# Mutating a nanobody against a RimI-like acetylase

The target is a bacterial ribosomal protein S18 acetylase RimI-like enzyme.

Target sequence: MTTLHLLTPADLPTMRAMMALFGRVFDEPETFGAAPPSDAWLAQLLARDTFVALAAVRDGAVVGGLAGYILPKYEQARSEGYIYDLAVDAEHRRQGIATSLIAAMTREARARGAWVVFVQADHGDDPAIALYTGLGTREDVLHFDIPVG

Starting nanobody, numbered sequentially along the chain: QVQLVESGGGLVQAGGSLRLSCAASERNLSIIQRGWFRQAPGKEREFVAAILRFGDGTDYADSVKGRFTISRDNNKNTISLQMNSLKPEDTAVYYCAALELPLEGNIYIITYHWGQGTQVTVSS

Predicted complex (target, then binder):
């Protein structure tokens, strides 16, 4: 049985397990592990209505996860949901976990005032592109990192 | 509890067509996806096609793309699978599936519901 847990400040061990999973699946161990934030930092983040962390748990282990944001908008009194990271362990794919994480995120985003949830995929990430194509409407955009100094 | 009933299976010659239907016992707002899986003798159950509860999103196994079409009928509690250009390797028991995601507290529970299956046999 696989369950999705909406993480709270009481769930720091699960949050850290999900971060470790992201590091493994994305092959980014330095991003997700070299300078881990404090318990206080994570607890504050998890307490915010604008941050959503969903961990997929099976047999006591985190096998997938989603981290996202709720972005209040200024042009109308509404929000948008943003899926920032989504990963499922390779041995647990094709079991509906990724689709369920996205569905849970859309429900959480709607409850928090969002009218849409958006997500990005890299060119060449065919599995992510196929998944998102089945769930939503594709738009092609350019992404830029502008250093802040 | 959601109950799923398949119909439309049978025997057909290679190159032929069949249309499977799956009725659900009730409308369930926690269902996020419906679809079809199949299991040939001595093989594991494999994904065939899925359709999202909302929108037009569909997904297909590579082995059936271009030949099979999943759809909702005018009856919104029924999905269908149109199977064209059938091959002997499509022979299997076809199972209707519904993916439910009920919420209890802060926990979503991933739940699959299955029909009893309908036999599709494609003769050469």
């Amino acid at each position: 049985m696989t369950t999705l847990h909406l993480l709270t400040p009481a769930d720091l061990p699960t949050m850290r397990a999900m971060m470790a999973l992201f590091g493994r699946v994305f092959d980014e161990p330095e991003t997700f592990g070299a300078a881990p934030p404090s318990d206080a930092w994570l607890a504050q983040l998890l307490a915010r209505d604008t941050f959503v962390a969903l961990a997929a748990v099976r047999d006591g282990a985190v096998v997938g996860g989603l981290a996202g944001y709720i972005l209040p908008k200024y042009e109308q009194a509404r929000s948008e949901g943003y899926i920032y990271d989504l990963a499922v362990d390779a041995e647990h794919r094709r079991q509906g976990i990724a689709t369920s994480l996205i569905a849970a995120m859309t429900r959480e985003a709607r409850a928090r005032g969002a009218w849409v949830v958006f997500v990005q995929a890299d060119h060449g990430d065919d599995p992510a592109i196929a998944l998102y194509t089945g769930l939503g409407t594709r738009e092609d955009v350019l992404h830029f990192d502008i250093p802040v100094g | 509890q959601v109950q799923l009933v398949e119909s439309g299976g049978g025997l057909v010659q290679a190159g032929g067509s069949l249309r499977l239907s799956c009725a659900a016992s009730e409308r369930n707002l926690s269902i996020i996806q419906r679809g079809w899986f199949r299991q040939a003798p001595g093989k594991e159950r494999e994904f065939v096609a899925a359709i999202l509860r909302f929108g037009d999103g569909t997904d297909y196994a590579d082995s059936v793309k271009g030949r099979f079409t999943i759809s909702r009928d005018n009856n919104k509690n029924t999905i269908s699978l149109q199977m064209n250009s059938l091959k002997p390797e499509d022979t299997a028991v076809y199972y209707c599936a519904a993916l439910e995601l009920p919420l209890e507290g802060n926990i979503y529970i991933i739940t699959y519901h299955w029909g009893q299956g309908t036999q599709v046999t494609v003769s050469s």

Each effect described here rests on a model's assessment of a predicted interface, so structures and outcomes alike are computed, not measured.

## Y108P and Y112F

The starting nanobody is the first template, and two of its CDR3 tyrosines change. Tyr108 makes a backbone hydrogen bond with target Leu4, packs against Leu4, Leu54 and Ala104, and hydrogen-bonds to Glu108. The nanobody's Tyr112 rests on target Gln95.

Predicted affinity is far lower, and no reliable complex emerges. Proline lacks both an aromatic ring and a backbone NH, a plausible cause, though this variant cannot separate the mutations.

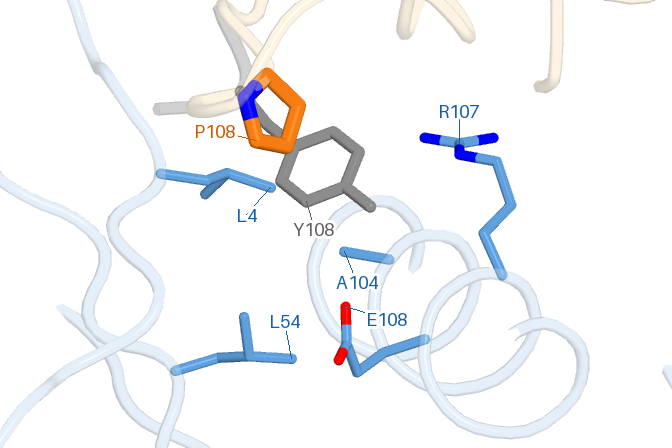
Y108P near target Leu4, Leu54 and Glu108, with the old side chain gray, the new one orange and target residues blue. In every panel, a dashed line is a polar contact in that particular model; the text follows the consensus of the predictions, so the two can differ.

## L101S and Y108F

Nanobody Leu101, in CDR3, contacts target Leu4, Ser100, Ala103 and Ala104, and its backbone hydrogen-bonds to Arg107. It becomes serine, while nanobody Tyr108 loses the hydroxyl that reaches target Glu108.

Computed binding goes down sharply, leaving the pose uncertain. The loss of hydrophobic bulk, the missing hydroxyl or both could be responsible.

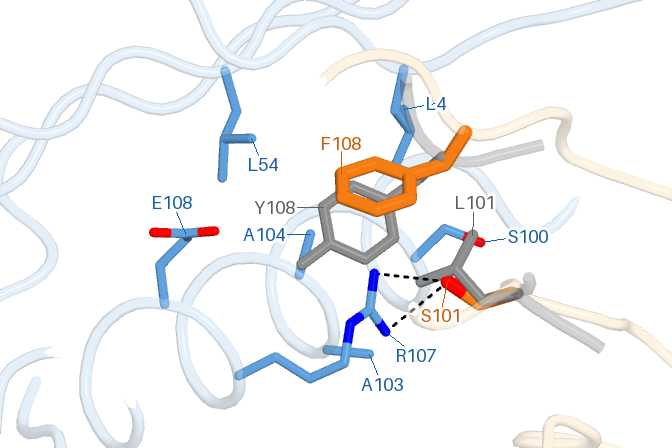
L101S and Y108F with target Leu4, Ala104, Arg107 and Glu108.

## L52S

In the nanobody's CDR2, Leu52 lies against Gly134 and Leu135 of a target helix.

With serine here, the modelled interaction gets weaker. Ser52 only grazes target Leu135, and is probably too short and polar to cover this patch.

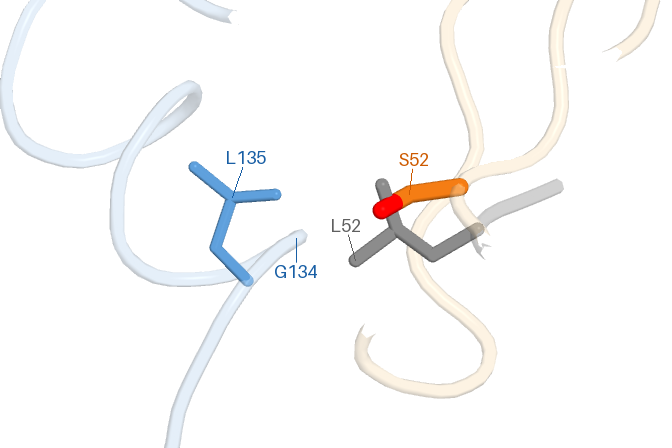
L52S beside target Gly134 and Leu135.

## Y108D

Aspartate replaces nanobody Tyr108, whose ring sits among target Leu4, Leu54 and Ala104.

The result is a large predicted loss, with no dependable pose. A short, charged side chain likely suits these nonpolar neighbours poorly, and target Glu108 may repel it.

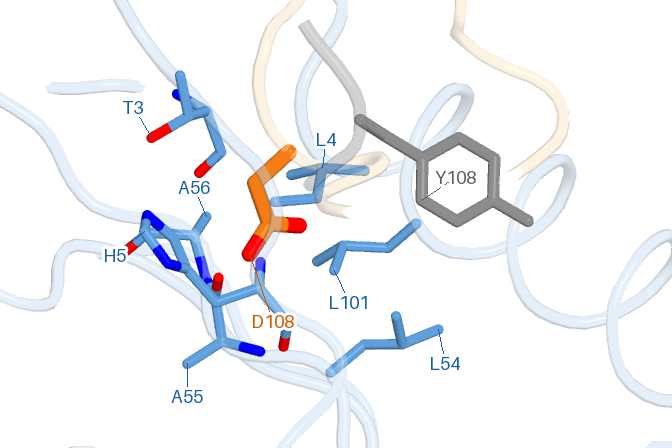
Y108D laid onto the template's pose, with target Leu4, His5 and Leu54.

## L99F

The nanobody's Leu99, in CDR3, rests on Gly96 in a target loop.

Phenylalanine makes predicted affinity much lower, and the nanobody cannot be placed reliably. Glycine lets a partner approach the backbone closely, so there may be no room for a rigid ring.

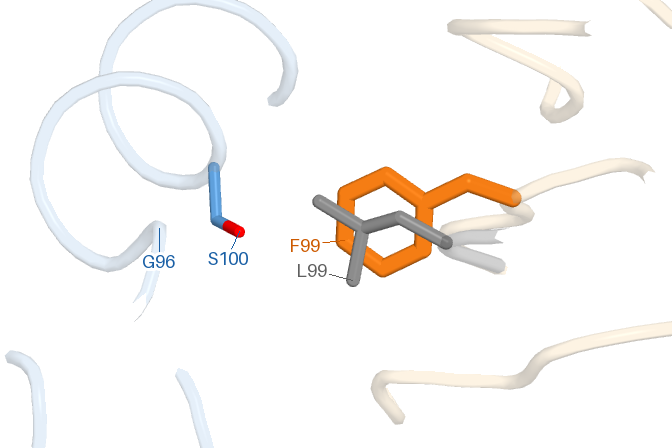
L99F near target Gly96 and Ser100.

## N106V

Nanobody Asn106, also in CDR3, pairs its backbone with that of target Leu6.

Computed binding is about the same with valine, and the template is kept. Val106 holds no consistent target contact, and nanobody Leu101 loses its packing against target Ala103. The contacts do not explain why these losses are tolerated.

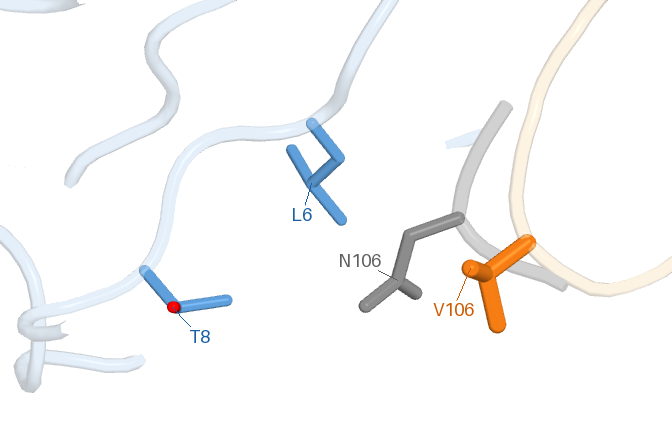
N106V near target Leu6 and Thr8.

## L52F and I109D

This variant enlarges nanobody Leu52, which touches target Gly134 and Leu135, and puts a charge at nanobody Ile109, which touches target Met1.

The modelled interaction gets far weaker, with no trustworthy arrangement to inspect. Crowding by the ring and lost hydrophobic contact at the aspartate are both possible causes.

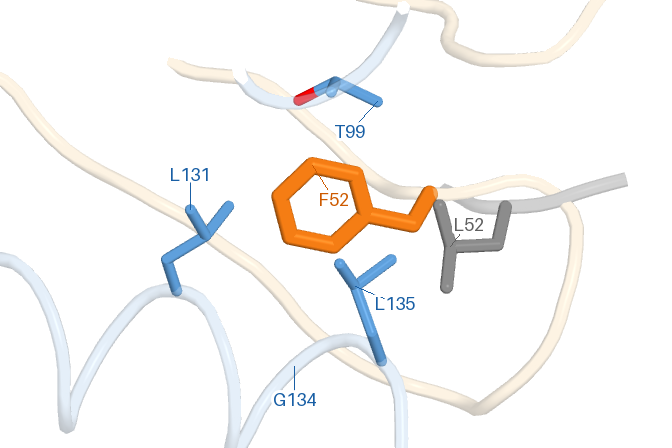
L52F among target Thr99, Leu131, Gly134 and Leu135.

## Y108P

Proline now replaces nanobody Tyr108 alone, where CDR3 pairs with the target strand at Leu4.

The predicted loss is large and the pose unresolved, so this mutation needs no help from Y112F to do harm. It probably disrupts strand pairing as well as removing the ring's packing.

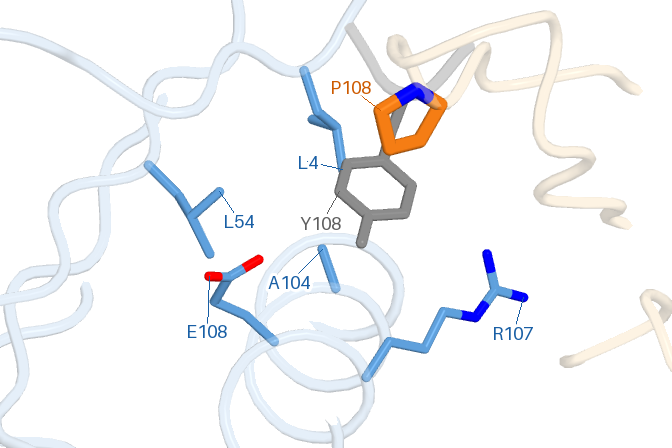
Y108P with target Leu4, Leu54, Ala104 and Glu108.

## N106L and I107V

Two CDR3 neighbours change: Asn106, backbone-bonded to target Leu6, and Ile107, which lies across target Thr3 and His5.

Predicted affinity is higher, and both mutations enter the template. Leu106 keeps the backbone bond and adds packing against target Leu6, while Val107 retains isoleucine's partners. The new contact between leucines is a plausible source of the gain, but this variant isolates neither mutation.

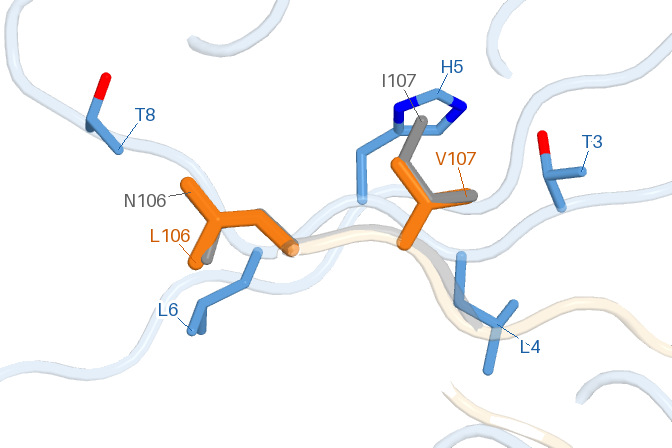
N106L and I107V along target Thr3, His5 and Leu6.

## Y108W and I109P

Nanobody Tyr108, hydrogen-bonded to target Glu108, becomes tryptophan. Its neighbour Ile109, which touches target Met1 and Thr3 in this template, becomes proline.

Computed binding goes down. Trp108 keeps the backbone bond and reaches target Leu6 but loses the Glu108 bond, while Pro109 only brushes the target's N-terminus. Nanobody Leu101 gives up its packing on target Ala104 and its bond to Arg107, and nanobody Leu103 moves against both. Either mutation could be distorting the loop.

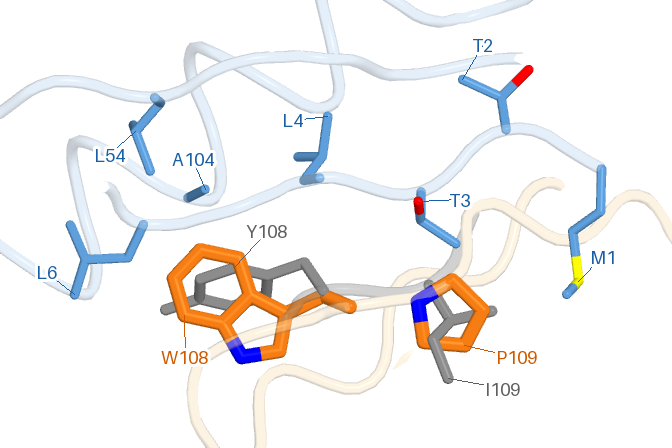
Y108W and I109P with target Met1, Thr3, Leu4 and Leu6.

## I110M

Ile110 in CDR3 shares a backbone hydrogen bond with target Thr2 and packs against Thr2, Leu4, Ile97 and Ser100.

Methionine brings a predicted gain and joins N106L and I107V in the template. It keeps the backbone bond and most of the packing, trading target Leu4 for Gly96. Its flexible, unbranched chain may fit better between the target's N-terminus and the start of the nearby helix.

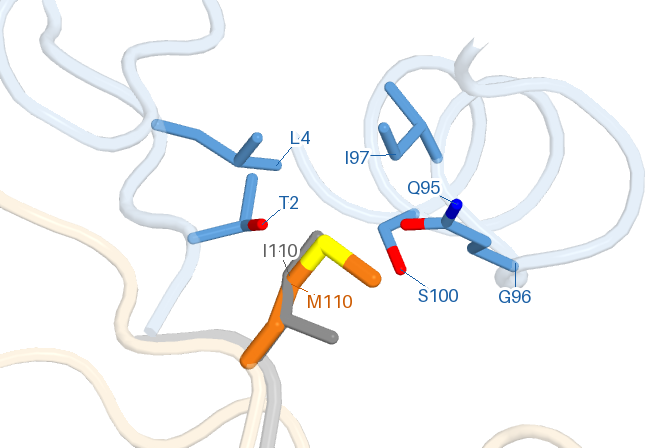
I110M among target Thr2, Leu4, Gly96, Ile97 and Ser100.

## Y108E and M110L

Glutamate replaces nanobody Tyr108 beside target Glu108, and leucine replaces nanobody Met110, which contacts target Thr2, Gly96, Ile97 and Ser100.

Predicted affinity is much lower, and no convincing pose remains. As with Y108D, losing the ring and bringing like charges together could account for it. The effect of M110L alone is unknown.

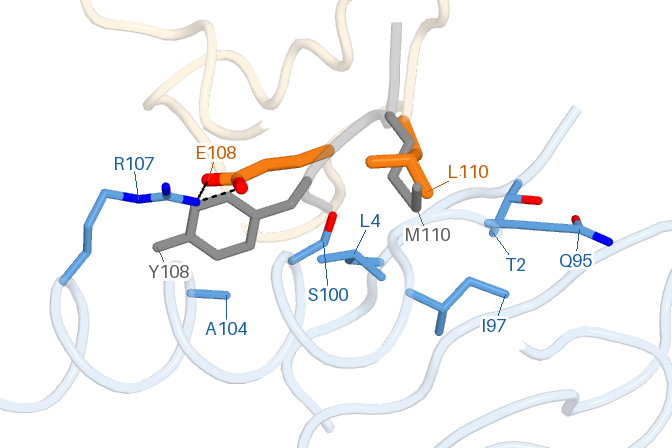
Y108E and M110L near target Thr2, Leu4, Ile97 and Ala104.

## Y108L

Nanobody Tyr108, packed against target Leu4, Leu54, Ala104 and Glu108, gives way to a smaller hydrophobic residue.

The modelled interaction gets weaker. Leu108 keeps the backbone bond but packs only against target Ala104, and nanobody Leu106 lets go of target Leu6. New packing from nanobody Leu52 to target Gly134 and from nanobody Tyr112 to target Gln95 does not compensate. Hydrophobicity seems insufficient without tyrosine's reach and hydroxyl.

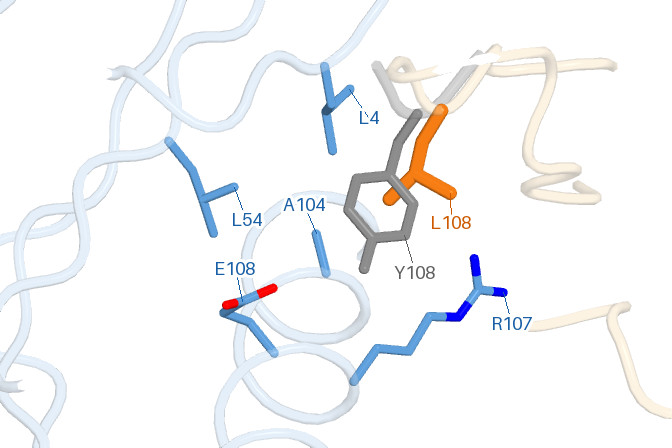
Y108L with target Leu4, Leu54, Ala104 and Glu108.

## Y112H

In the current template, nanobody Tyr112 hydrogen-bonds to the backbone of target Gln95.

Histidine gives a predicted loss. It hardly reaches Gln95, although nanobody Leu52 picks up a contact with target Thr99. The shorter side chain probably cannot span the gap that tyrosine bridges.

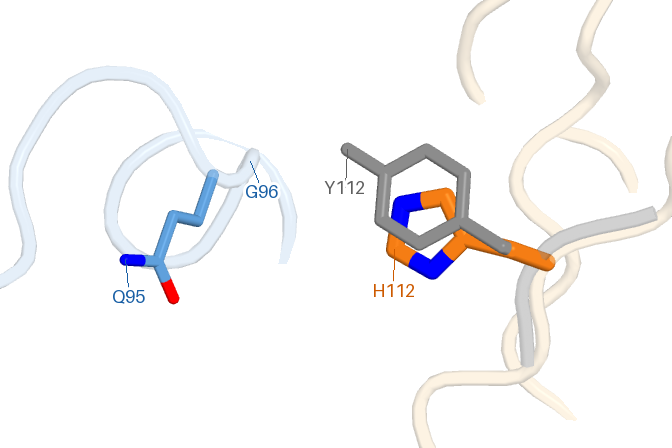
Y112H beside target Gln95 and Gly96.

## L52F

Nanobody Leu52, now resting only on target Leu135, becomes phenylalanine with no accompanying mutation.

Computed binding goes down, even though the ring touches target Thr99, Leu131, Gly134 and Leu135. Nanobody Asp56 loses its backbone bond to target Gly134, suggesting that the added bulk displaces CDR2. More contacts at one residue need not improve the whole interface.

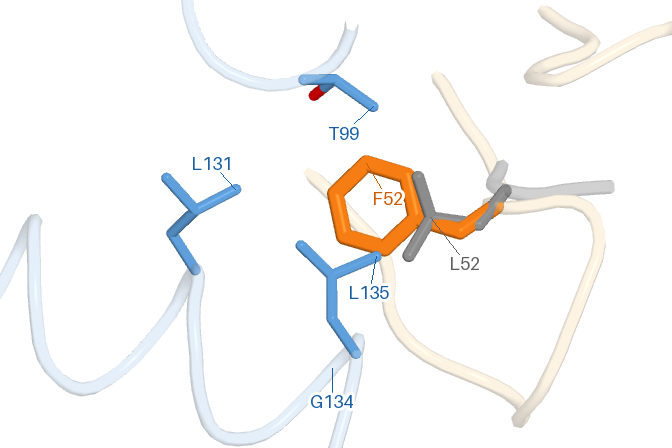
L52F with target Thr99, Leu131, Gly134 and Leu135.

## Y108R and M110F

Arginine replaces nanobody Tyr108, which sits against target Leu4, Leu54, Ala104 and Glu108. Phenylalanine replaces nanobody Met110, which lies among target Thr2, Gly96, Ile97 and Ser100.

This variant shows a large predicted loss, and its placement is unclear. Arginine could in principle pair with target Glu108, but its charge may suit the nearby leucines poorly. The rigid ring at nanobody position 110 may also crowd its site.

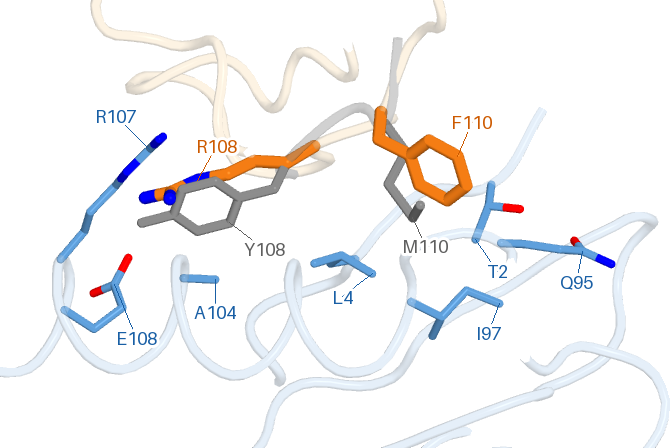
Y108R and M110F laid onto the template's pose, with target Thr2, Leu4, Ile97 and Arg107.

## G57K and Y108F

Gly57 in CDR2, backbone-bonded to target Gly134, gains a long side chain, while nanobody Tyr108 loses the hydroxyl that meets target Glu108.

Predicted affinity is lower. Lys57 touches Gly134 without the hydrogen bond. Phe108 keeps its backbone pairing and nonpolar partners and adds target Leu6 and Arg107, but no longer engages Glu108. Either lost bond may matter, and the pair does not show which.

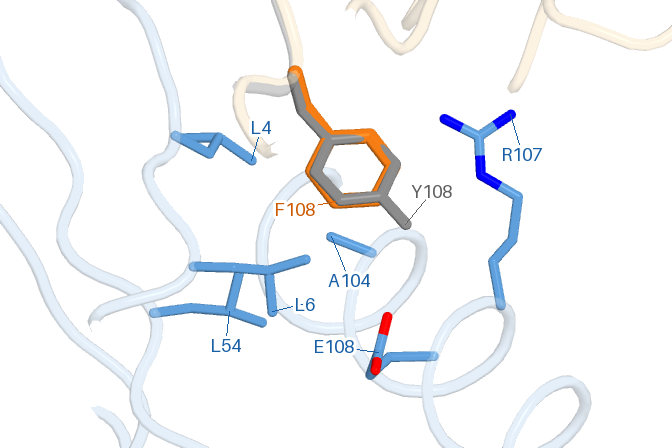
Y108F among target Leu4, Leu6, Leu54, Ala104, Arg107 and Glu108.

## L101Y

Tyrosine replaces nanobody Leu101, which touches target Leu4, Ser100, Ala104 and Arg107 and hydrogen-bonds to Arg107 through its backbone.

The modelled interaction gets far weaker, and no settled complex appears. The space between the target's strand and helix is probably too tight for the larger ring.

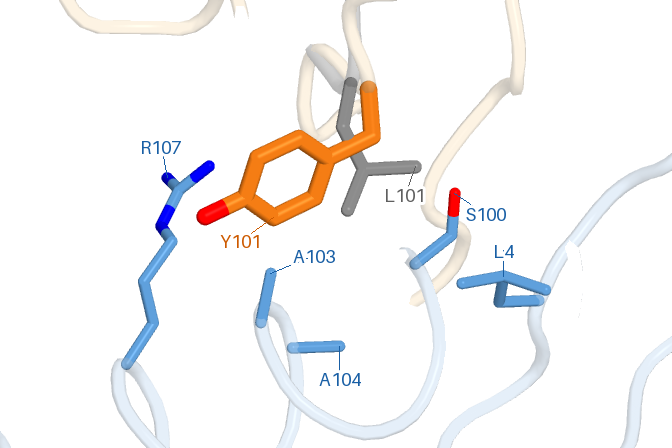
L101Y near target Leu4, Ser100, Ala104 and Arg107.

## The final design: N106L, I107V and I110M

The best design carries these three CDR3 mutations. Its predicted affinity is far higher than the starting nanobody's, and its interface is modelled with confidence.

Final sequence: QVQLVESGGGLVQAGGSLRLSCAASERNLSIIQRGWFRQAPGKEREFVAAILRFGDGTDYADSVKGRFTISRDNNKNTISLQMNSLKPEDTAVYYCAALELPLEGLVYIMTYHWGQGTQVTVSS

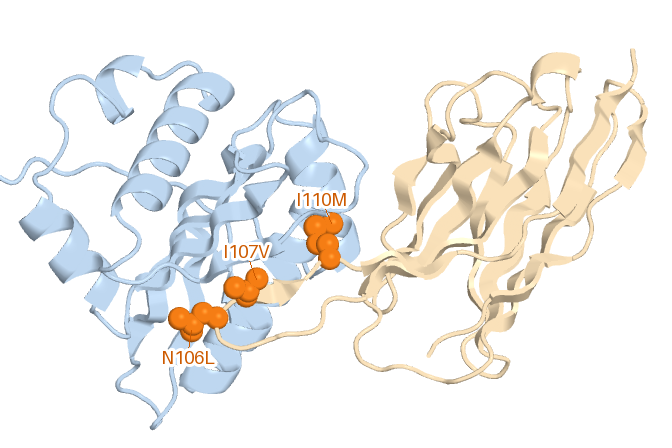
The whole final complex, with the target pale blue, the nanobody pale orange and the side chains that differ from the start as orange spheres.

## What this target wants from a binder

The predictions favor a CDR3 that pairs its backbone with target Thr2, Leu4 and Leu6 and lays hydrophobic side chains along that stretch and the adjacent helix. Nanobody Tyr108 is central, offering a ring to target Leu4, Leu54 and Ala104 and a hydroxyl to Glu108. Every variant that replaces it fares worse, especially those with a charge or proline there. Around it, the models prefer Leu106 together with Val107, and a flexible methionine at 110.

Elsewhere on the nanobody, they favor medium-sized leucines at 52, 99 and 101, and a tyrosine at 112 that reaches target Gln95. The final model also has backbone bonds from nanobody Asp56 and Gly57 to target Gly134, and salt bridges from nanobody Asp59 and Asp62 to target Arg94, though no variant tests those bridges. The predictions argue against aromatic rings at 52, 99 and 101, a small polar residue at 52, and charges or prolines in the paired stretch of CDR3.